Mutating a nanobody against a DUF2242 domain-containing protein

The target was a DUF2242 domain-containing protein from Betaproteobacteria.

Target sequence: MFRPQYNPLLSGLALSIALGACSSSPAPAYRAESFEADTPFQFHSELPPLLLCENGKRALLSQGYEVDASSPLNIRGSKFFQPQAELQVQLRITLVCVPTGKDSTVYANALQTRYELKSSGSSTGLSVTGIGSISVPWPTDKGSLVKVGEETISDAGFYHRLFVLIETLQH

Starting nanobody, numbered sequentially along the chain: QVQLVESGGGLVQVGGSLRLSCVVSGSIRSLNSLGWYRQAPGKRREMVADILSSGNAFYAGSVKGRFTISRDNAKKTSYLQMNNVKPEDTGVYYCRLQNYGEYWGQGTQVTVSS

Modelled complex:
Amino acid sequence: MFRPQYNPLLSGLALSIALGACSSSPAPAYRAESFEADTPFQFHSELPPLLLCENGKRALLSQGYEVDASSPLNIRGSKFFQPQAELQVQLRITLVCVPTGKDSTVYANALQTRYELKSSGSSTGLSVTGIGSISVPWPTDKGSLVKVGEETISDAGFYHRLFVLIETLQH
Amino acid sequence: QVQLVESGGGLVQVGGSLRLSCVVSGSIRSLNSLGWYRQAPGKRREMVADILSSGNAFYAGSVKGRFTISRDNAKKTSYLQMNNVKPEDTGVYYCRLQNYGEYWGQGTQVTVSS
């Protein structure tokens, strides 16, 4: 007669599988950084740096970004999106223009920040992460916007579309 | 008025090479973006490569290092050199001109055979 179907070997295999799944931790993000030389975050131009960044400022303004250009070579734009009623997304784009020999290069960085509206009773369990300037009219037992994530946009298509616009405006 | 005509498509063996050309004809003030898109059966059209009048080139990750885009502004022509082609490169390749407007060619078929 064979042993029961729950023999120690089958039980041990099930435990091993469960332990293996539980030990599967993601590697630290900095280890995935390869420092590639050819990245989507730059655009070369024959214009002087000041003119290139002026066109960058115009590009962001033309797309409805709120622009802070207190430095003429460091342009920052911000735009809010609400893809869902309880989710607000902010895109922040920084353009830095530098000389490259007699030409110039603009470097772009875009941050995507996600905010959730926490509505669990009287803001219990909510944390303010520096977004108090963004107000939504809510009943008194509603929460406030809480920052839940922030990441660099690494999609090459995003930067391609931005740089096409910048060059289009210079003509 | 403005027309984009692709040429150079056809059958190519895996690992082989093919060169596509797109000629812009008609009266147009600017040839800012002059690039290549492709569409495989049952898939959405995707960007392959783009080159601006400044010479800045952009590539999809799937073709970077294998494909090279170039342009000749005097001839109003964009070229896509496809090297080391793979089966997933099969599709209809469309030329796209973008400035203040957007213009598309009719497409040229590329088929990668094993």

All structures and binding changes here came from computer prediction, and none was measured.

1. The variant with S33L in CDR1 and S53K in CDR2 looked like a far worse binder than the starting design in the prediction. S33 had only grazed the target's V164, while S53 had hydrogen-bonded to the target's E167 and H171. The variant could not be placed with confidence. Lysine might seem a natural partner for a glutamate, but its long chain may not have fitted where a short hydroxyl did.

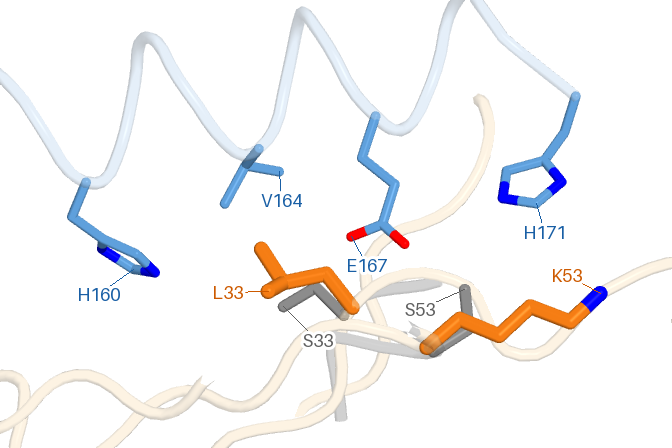
S53K and S33L overlaid on the earlier pose near target H160, V164, E167 and H171, with old side chains gray, new ones orange and target residues blue. Only one of the repeated predictions is pictured each time, with dashes for its possible hydrogen bonds; the text follows the consensus of the predictions, so the two can differ.

2. With D50T and L52M in CDR2 and Y100T in CDR3, the nanobody was predicted to underperform the working design, still the starting sequence. D50 had hydrogen-bonded to the target's H160, L52 had rested against its F43, V164 and E167, and Y100 had met its T168 and the backbone of H171. No reliable pose emerged, and any of these disturbances could have mattered.

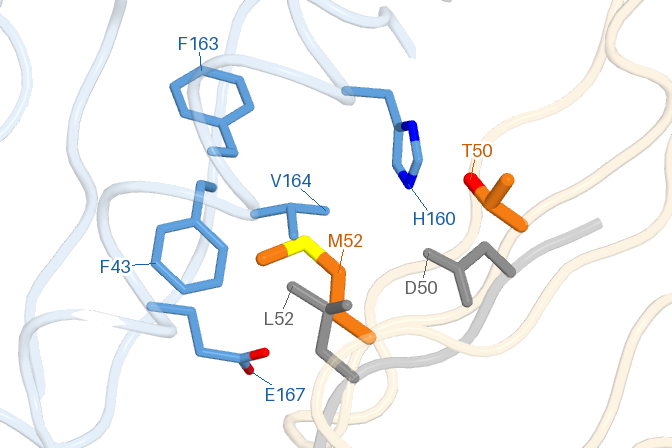
L52M and D50T beside target F43, H160, F163, V164 and E167.

3. Carrying L52Y, S53K and the CDR3 mutation N99T, the nanobody was expected to attach far less firmly than the working design. N99 had hardly reached the target's T168, so suspicion fell on CDR2, where a polar ring replaced leucine in a largely hydrophobic spot and the serine hydroxyl was gone again. The pose was too uncertain to say more.

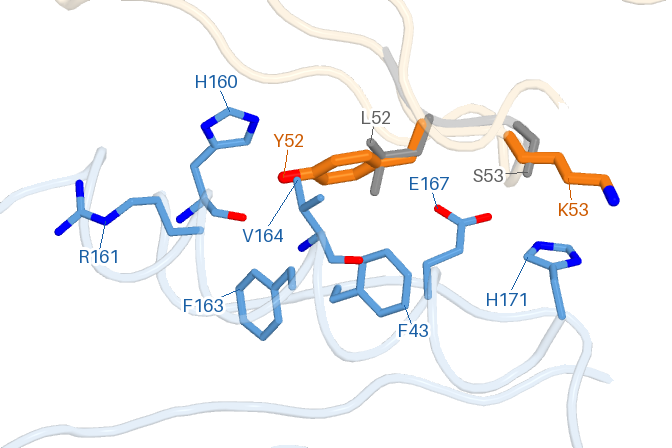
L52Y and S53K overlaid on the earlier pose, near target F43, V164, E167 and H171.

4. The variant with S33I, S54G and F58Y looked like a better binder in the model and became the working design. Where serine had scarcely touched, I33 pressed against the target's V164 and E167. In CDR2, G54 gave up the hydrogen bonds to E167, and the ring at 58 moved from the target's H160 and F163 to its A156, G157 and H160.

The pose shifted as well. The binder's L52 reached F163, its N56 bonded to the backbone of the target's Q42, and its Q98 met T168. Hydrogen bonds from the binder's N32 to T168 and from its framework K64 to the target's D38 backbone were lost. Better nonpolar packing plausibly outweighed these losses, though no single mutation could be credited.

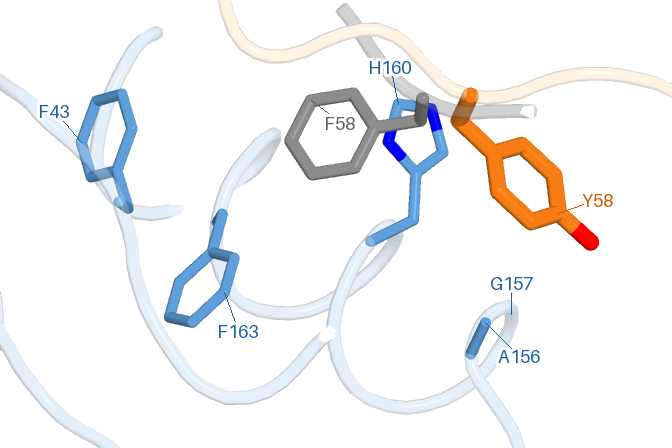
F58Y beside target F43, A156, G157, H160 and F163.

5. With S53A and Y100E, the nanobody was predicted to underperform the working design by a wide margin. S53 had hydrogen-bonded to the target's E167, and Y100 had leaned on its H171. The new complex had no dependable pose. Alanine could hardly be too large, so the missing hydroxyl was one suspect, and added negative charge facing a surface that already held E167 was another.

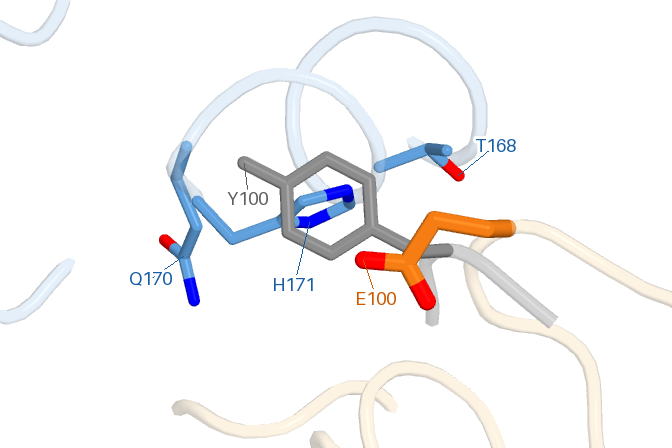
Y100E near target T168, Q170 and H171.

6. Carrying N32F, Y58Q and Y100P, the nanobody was expected to attach less firmly than the working design. In CDR1, F32 spread across the target's E167, Q170 and H171 but lost asparagine's hydrogen bond to the E167 backbone. Q58 kept only H160 of tyrosine's partners, P100 just brushed H171, and the binder's Q98 left T168. The new ring apparently did not repay what was given up.

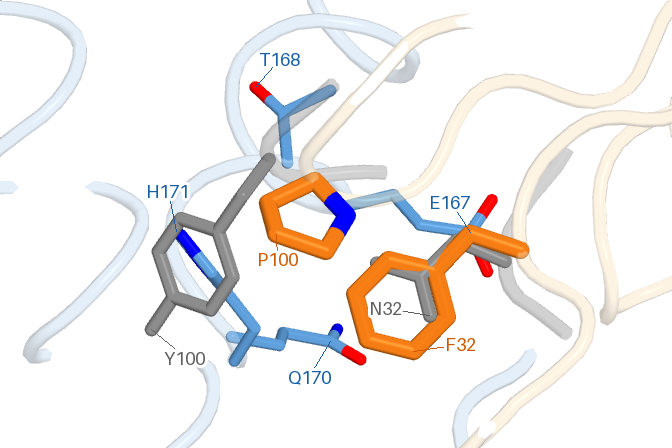
N32F and Y100P near target E167, T168, Q170 and H171.

7. The variant with S30R and Y100R looked like a better binder in the prediction, and both mutations were carried forward. S30, in CDR1, had made no lasting contact, whereas arginine reached the target's Q170 and H171. R100 gave up tyrosine's contact with H171 and only skimmed T168. The longer reach at 30 was the likelier explanation, although extra positive charge from either arginine might have suited this surface.

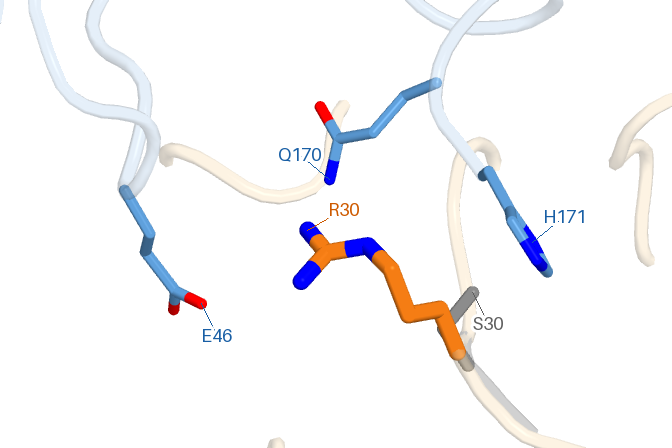
S30R near target E46, Q170 and H171.

8. With L52Y, S53F and Y58R, the nanobody was computed to fall far short of the new working design. L52 had nestled among the target's F43, F163, V164 and E167, S53 had bonded to E167 through both side chain and backbone, and Y58 had covered A156, G157 and H160. No trustworthy pose remained. Bulk at 52 and 53 could have crowded the loop, and arginine may have been a poor substitute for the ring at 58.

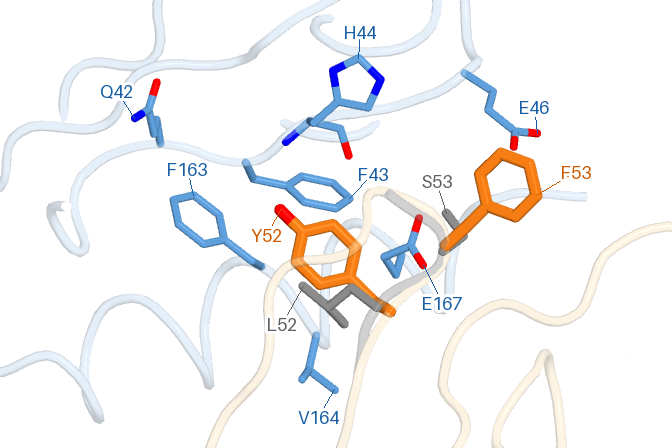
L52Y and S53F overlaid on the earlier pose, near target F43, F163, V164 and E167.

9. Carrying L52F and N56T, the nanobody was predicted to attach more firmly, and this variant became the working design. F52 kept leucine's partners and added the target's H160. T56, also in CDR2, still lay against the target's F43 and bonded to its H44 backbone, though the bond to Q42 disappeared, as did the contact between the binder's Y58 and G157. A nonpolar ring probably filled the space between the target's strand and helix better, but the two mutations were not tested apart.

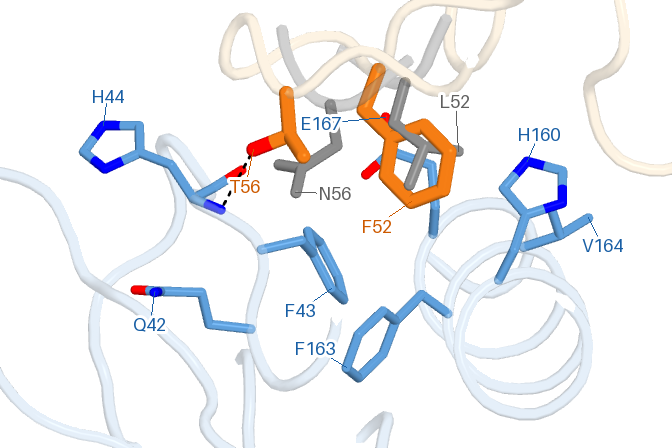
L52F and N56T among target Q42, F43, H44, H160, F163, V164 and E167.

10. The variant with R30M, Y58T and R100S looked like a far worse binder than the working design in the model, and its placement was unreliable. R30 had lain along the target's Q170 and H171, Y58 had covered its A156 and H160, and R100 had been at the fringe of T168. Two positive charges and an aromatic ring went together, so their effects could not be separated.

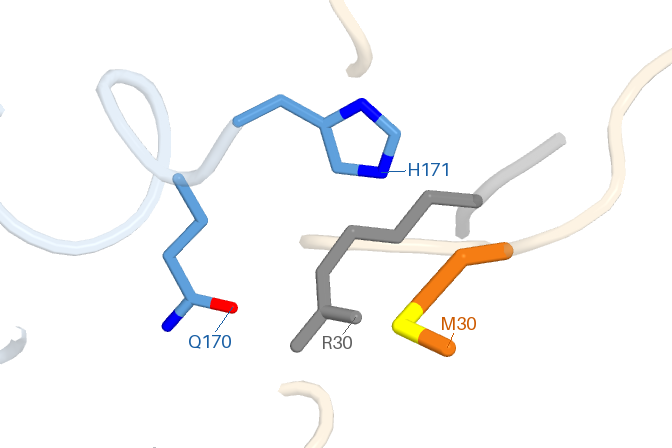
R30M overlaid on the earlier pose, beside target Q170 and H171.

11. With N32Y, S53K and Y58V, the nanobody was predicted to underperform the working design badly. N32 and S53 had both hydrogen-bonded to the target's E167, and valine was probably too short to span A156 and H160 as tyrosine had. The model settled on no convincing pose, perhaps because both partners of E167 had been replaced by larger residues.

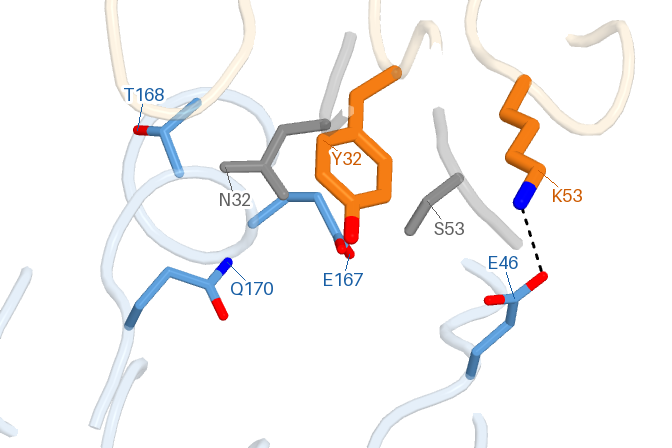
N32Y and S53K near target E46, E167, T168 and Q170.

12. Carrying N32H and F52I, the nanobody was expected to attach far less firmly than the working design. Histidine may have failed to reproduce asparagine's bond to the target's E167 backbone, and branched isoleucine may have fitted poorly where F52 had reached from F43 to H160. Without a secure pose, both ideas stayed tentative.

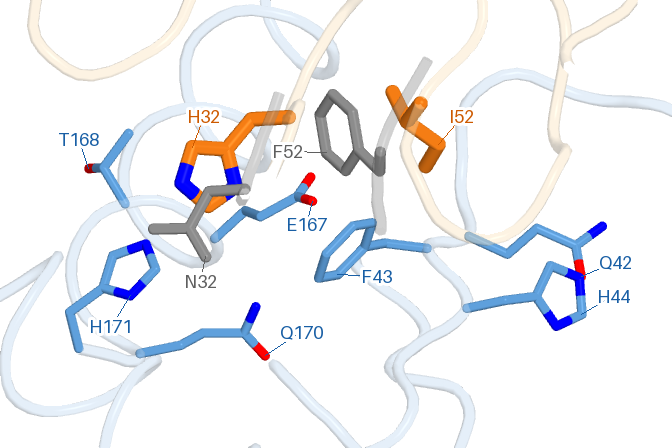
F52I and N32H near target F43, H44, E167, T168 and H171.

13. The variant with F52Y and Y58W looked like a far worse binder than the working design in the prediction. Y52 kept most of phenylalanine's packing, lost the target's E167, and hydrogen-bonded to the side chain and backbone of H160. W58 added the target's P40 and Y159 to A156 and H160. These richer contacts did not explain the drop, though the cost of burying a hydroxyl would fit the poor showing of the earlier Y52 variants too.

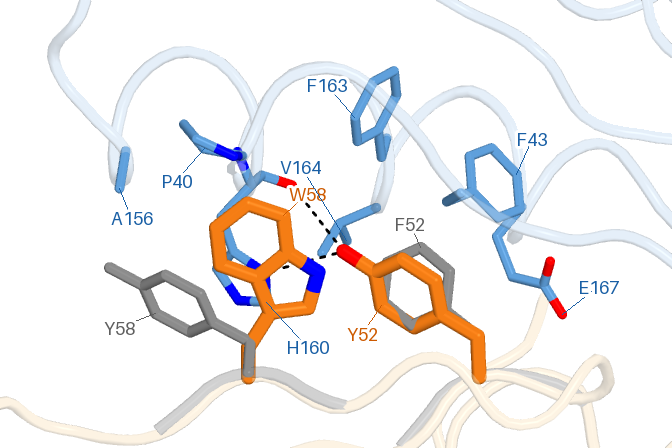
F52Y and Y58W among target P40, F43, A156, H160, F163, V164 and E167.

14. With R29F, I33F and T56Y, the nanobody was computed to fall well below the working design, with no clear pose. R29, in CDR1, had only glanced off the target's H171. I33, however, had sat against its V164 and E167, and T56 against its F43 and H44 backbone, so large rings may not have had room at those two sites.

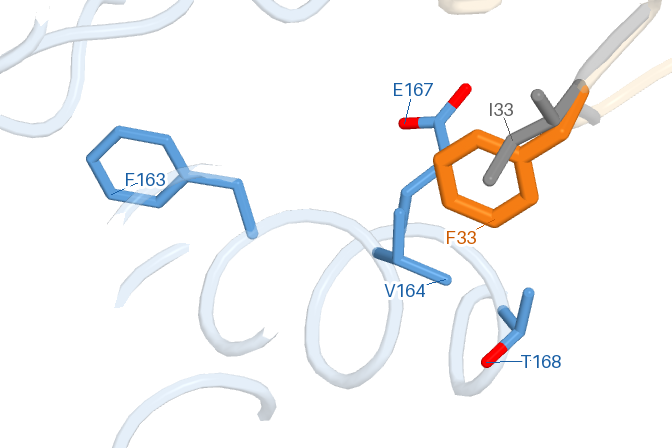
I33F overlaid on the earlier pose, near target F163, V164, E167 and T168.

15. Carrying I33V and N99Y, the nanobody was predicted to attach far less firmly than the working design. V33 still touched the target's E167 but no longer reached V164. Y99 lost asparagine's faint contact with the target's T168, which the binder's N32 now met. Weaker packing on V164 was a plausible cause, although these small changes did not fully account for so large a fall.

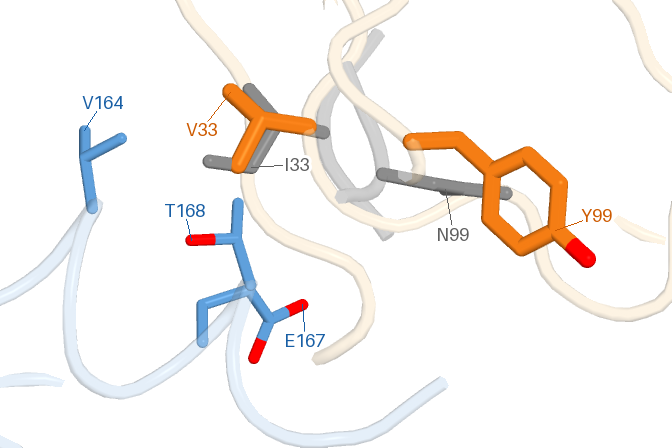
I33V and N99Y near target V164, E167 and T168.

The best design overall was variant 9, which carried S30R, S33I, L52F, S54G, N56T, F58Y and Y100R. It had a confidently modelled interface and was predicted to bind far better than the start.

Final sequence: QVQLVESGGGLVQVGGSLRLSCVVSGSIRRLNILGWYRQAPGKRREMVADIFSGGTAYYAGSVKGRFTISRDNAKKTSYLQMNNVKPEDTGVYYCRLQNRGEYWGQGTQVTVSS

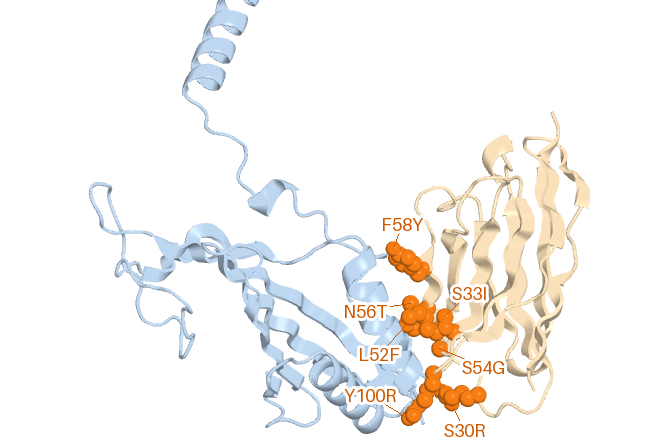
The whole final complex, with the target pale blue, the binder pale orange and the side chains that differ from the start as orange spheres.

What did this target want from a binder? Because mutations always came in groups, the preferences were inferred. The predictions favored a hydrophobic center, with phenylalanine at binder position 52 among the target's F43, H160, F163 and V164, and isoleucine at 33 against V164. Around it they favored compact polar residues: the binder's D50 bonding to H160, its N32 and S53 to E167, and its T56 to the H44 backbone. At the edges they favored tyrosine at 58 over the target's A156 and H160, and a long arginine at 30 reaching Q170 and H171, with the binder's Q98 resting on T168. Positions 54 and 100 needed little direct contact.

The predictions went against every variant that replaced S53 or N32, put tyrosine at 52, or exchanged I33 or Y58 for something smaller or larger. They favored a close fit that preserved the hydrogen bonds from N32 and S53 to the target's E167, and extra bulk or extra contacts alone were no guarantee of a gain.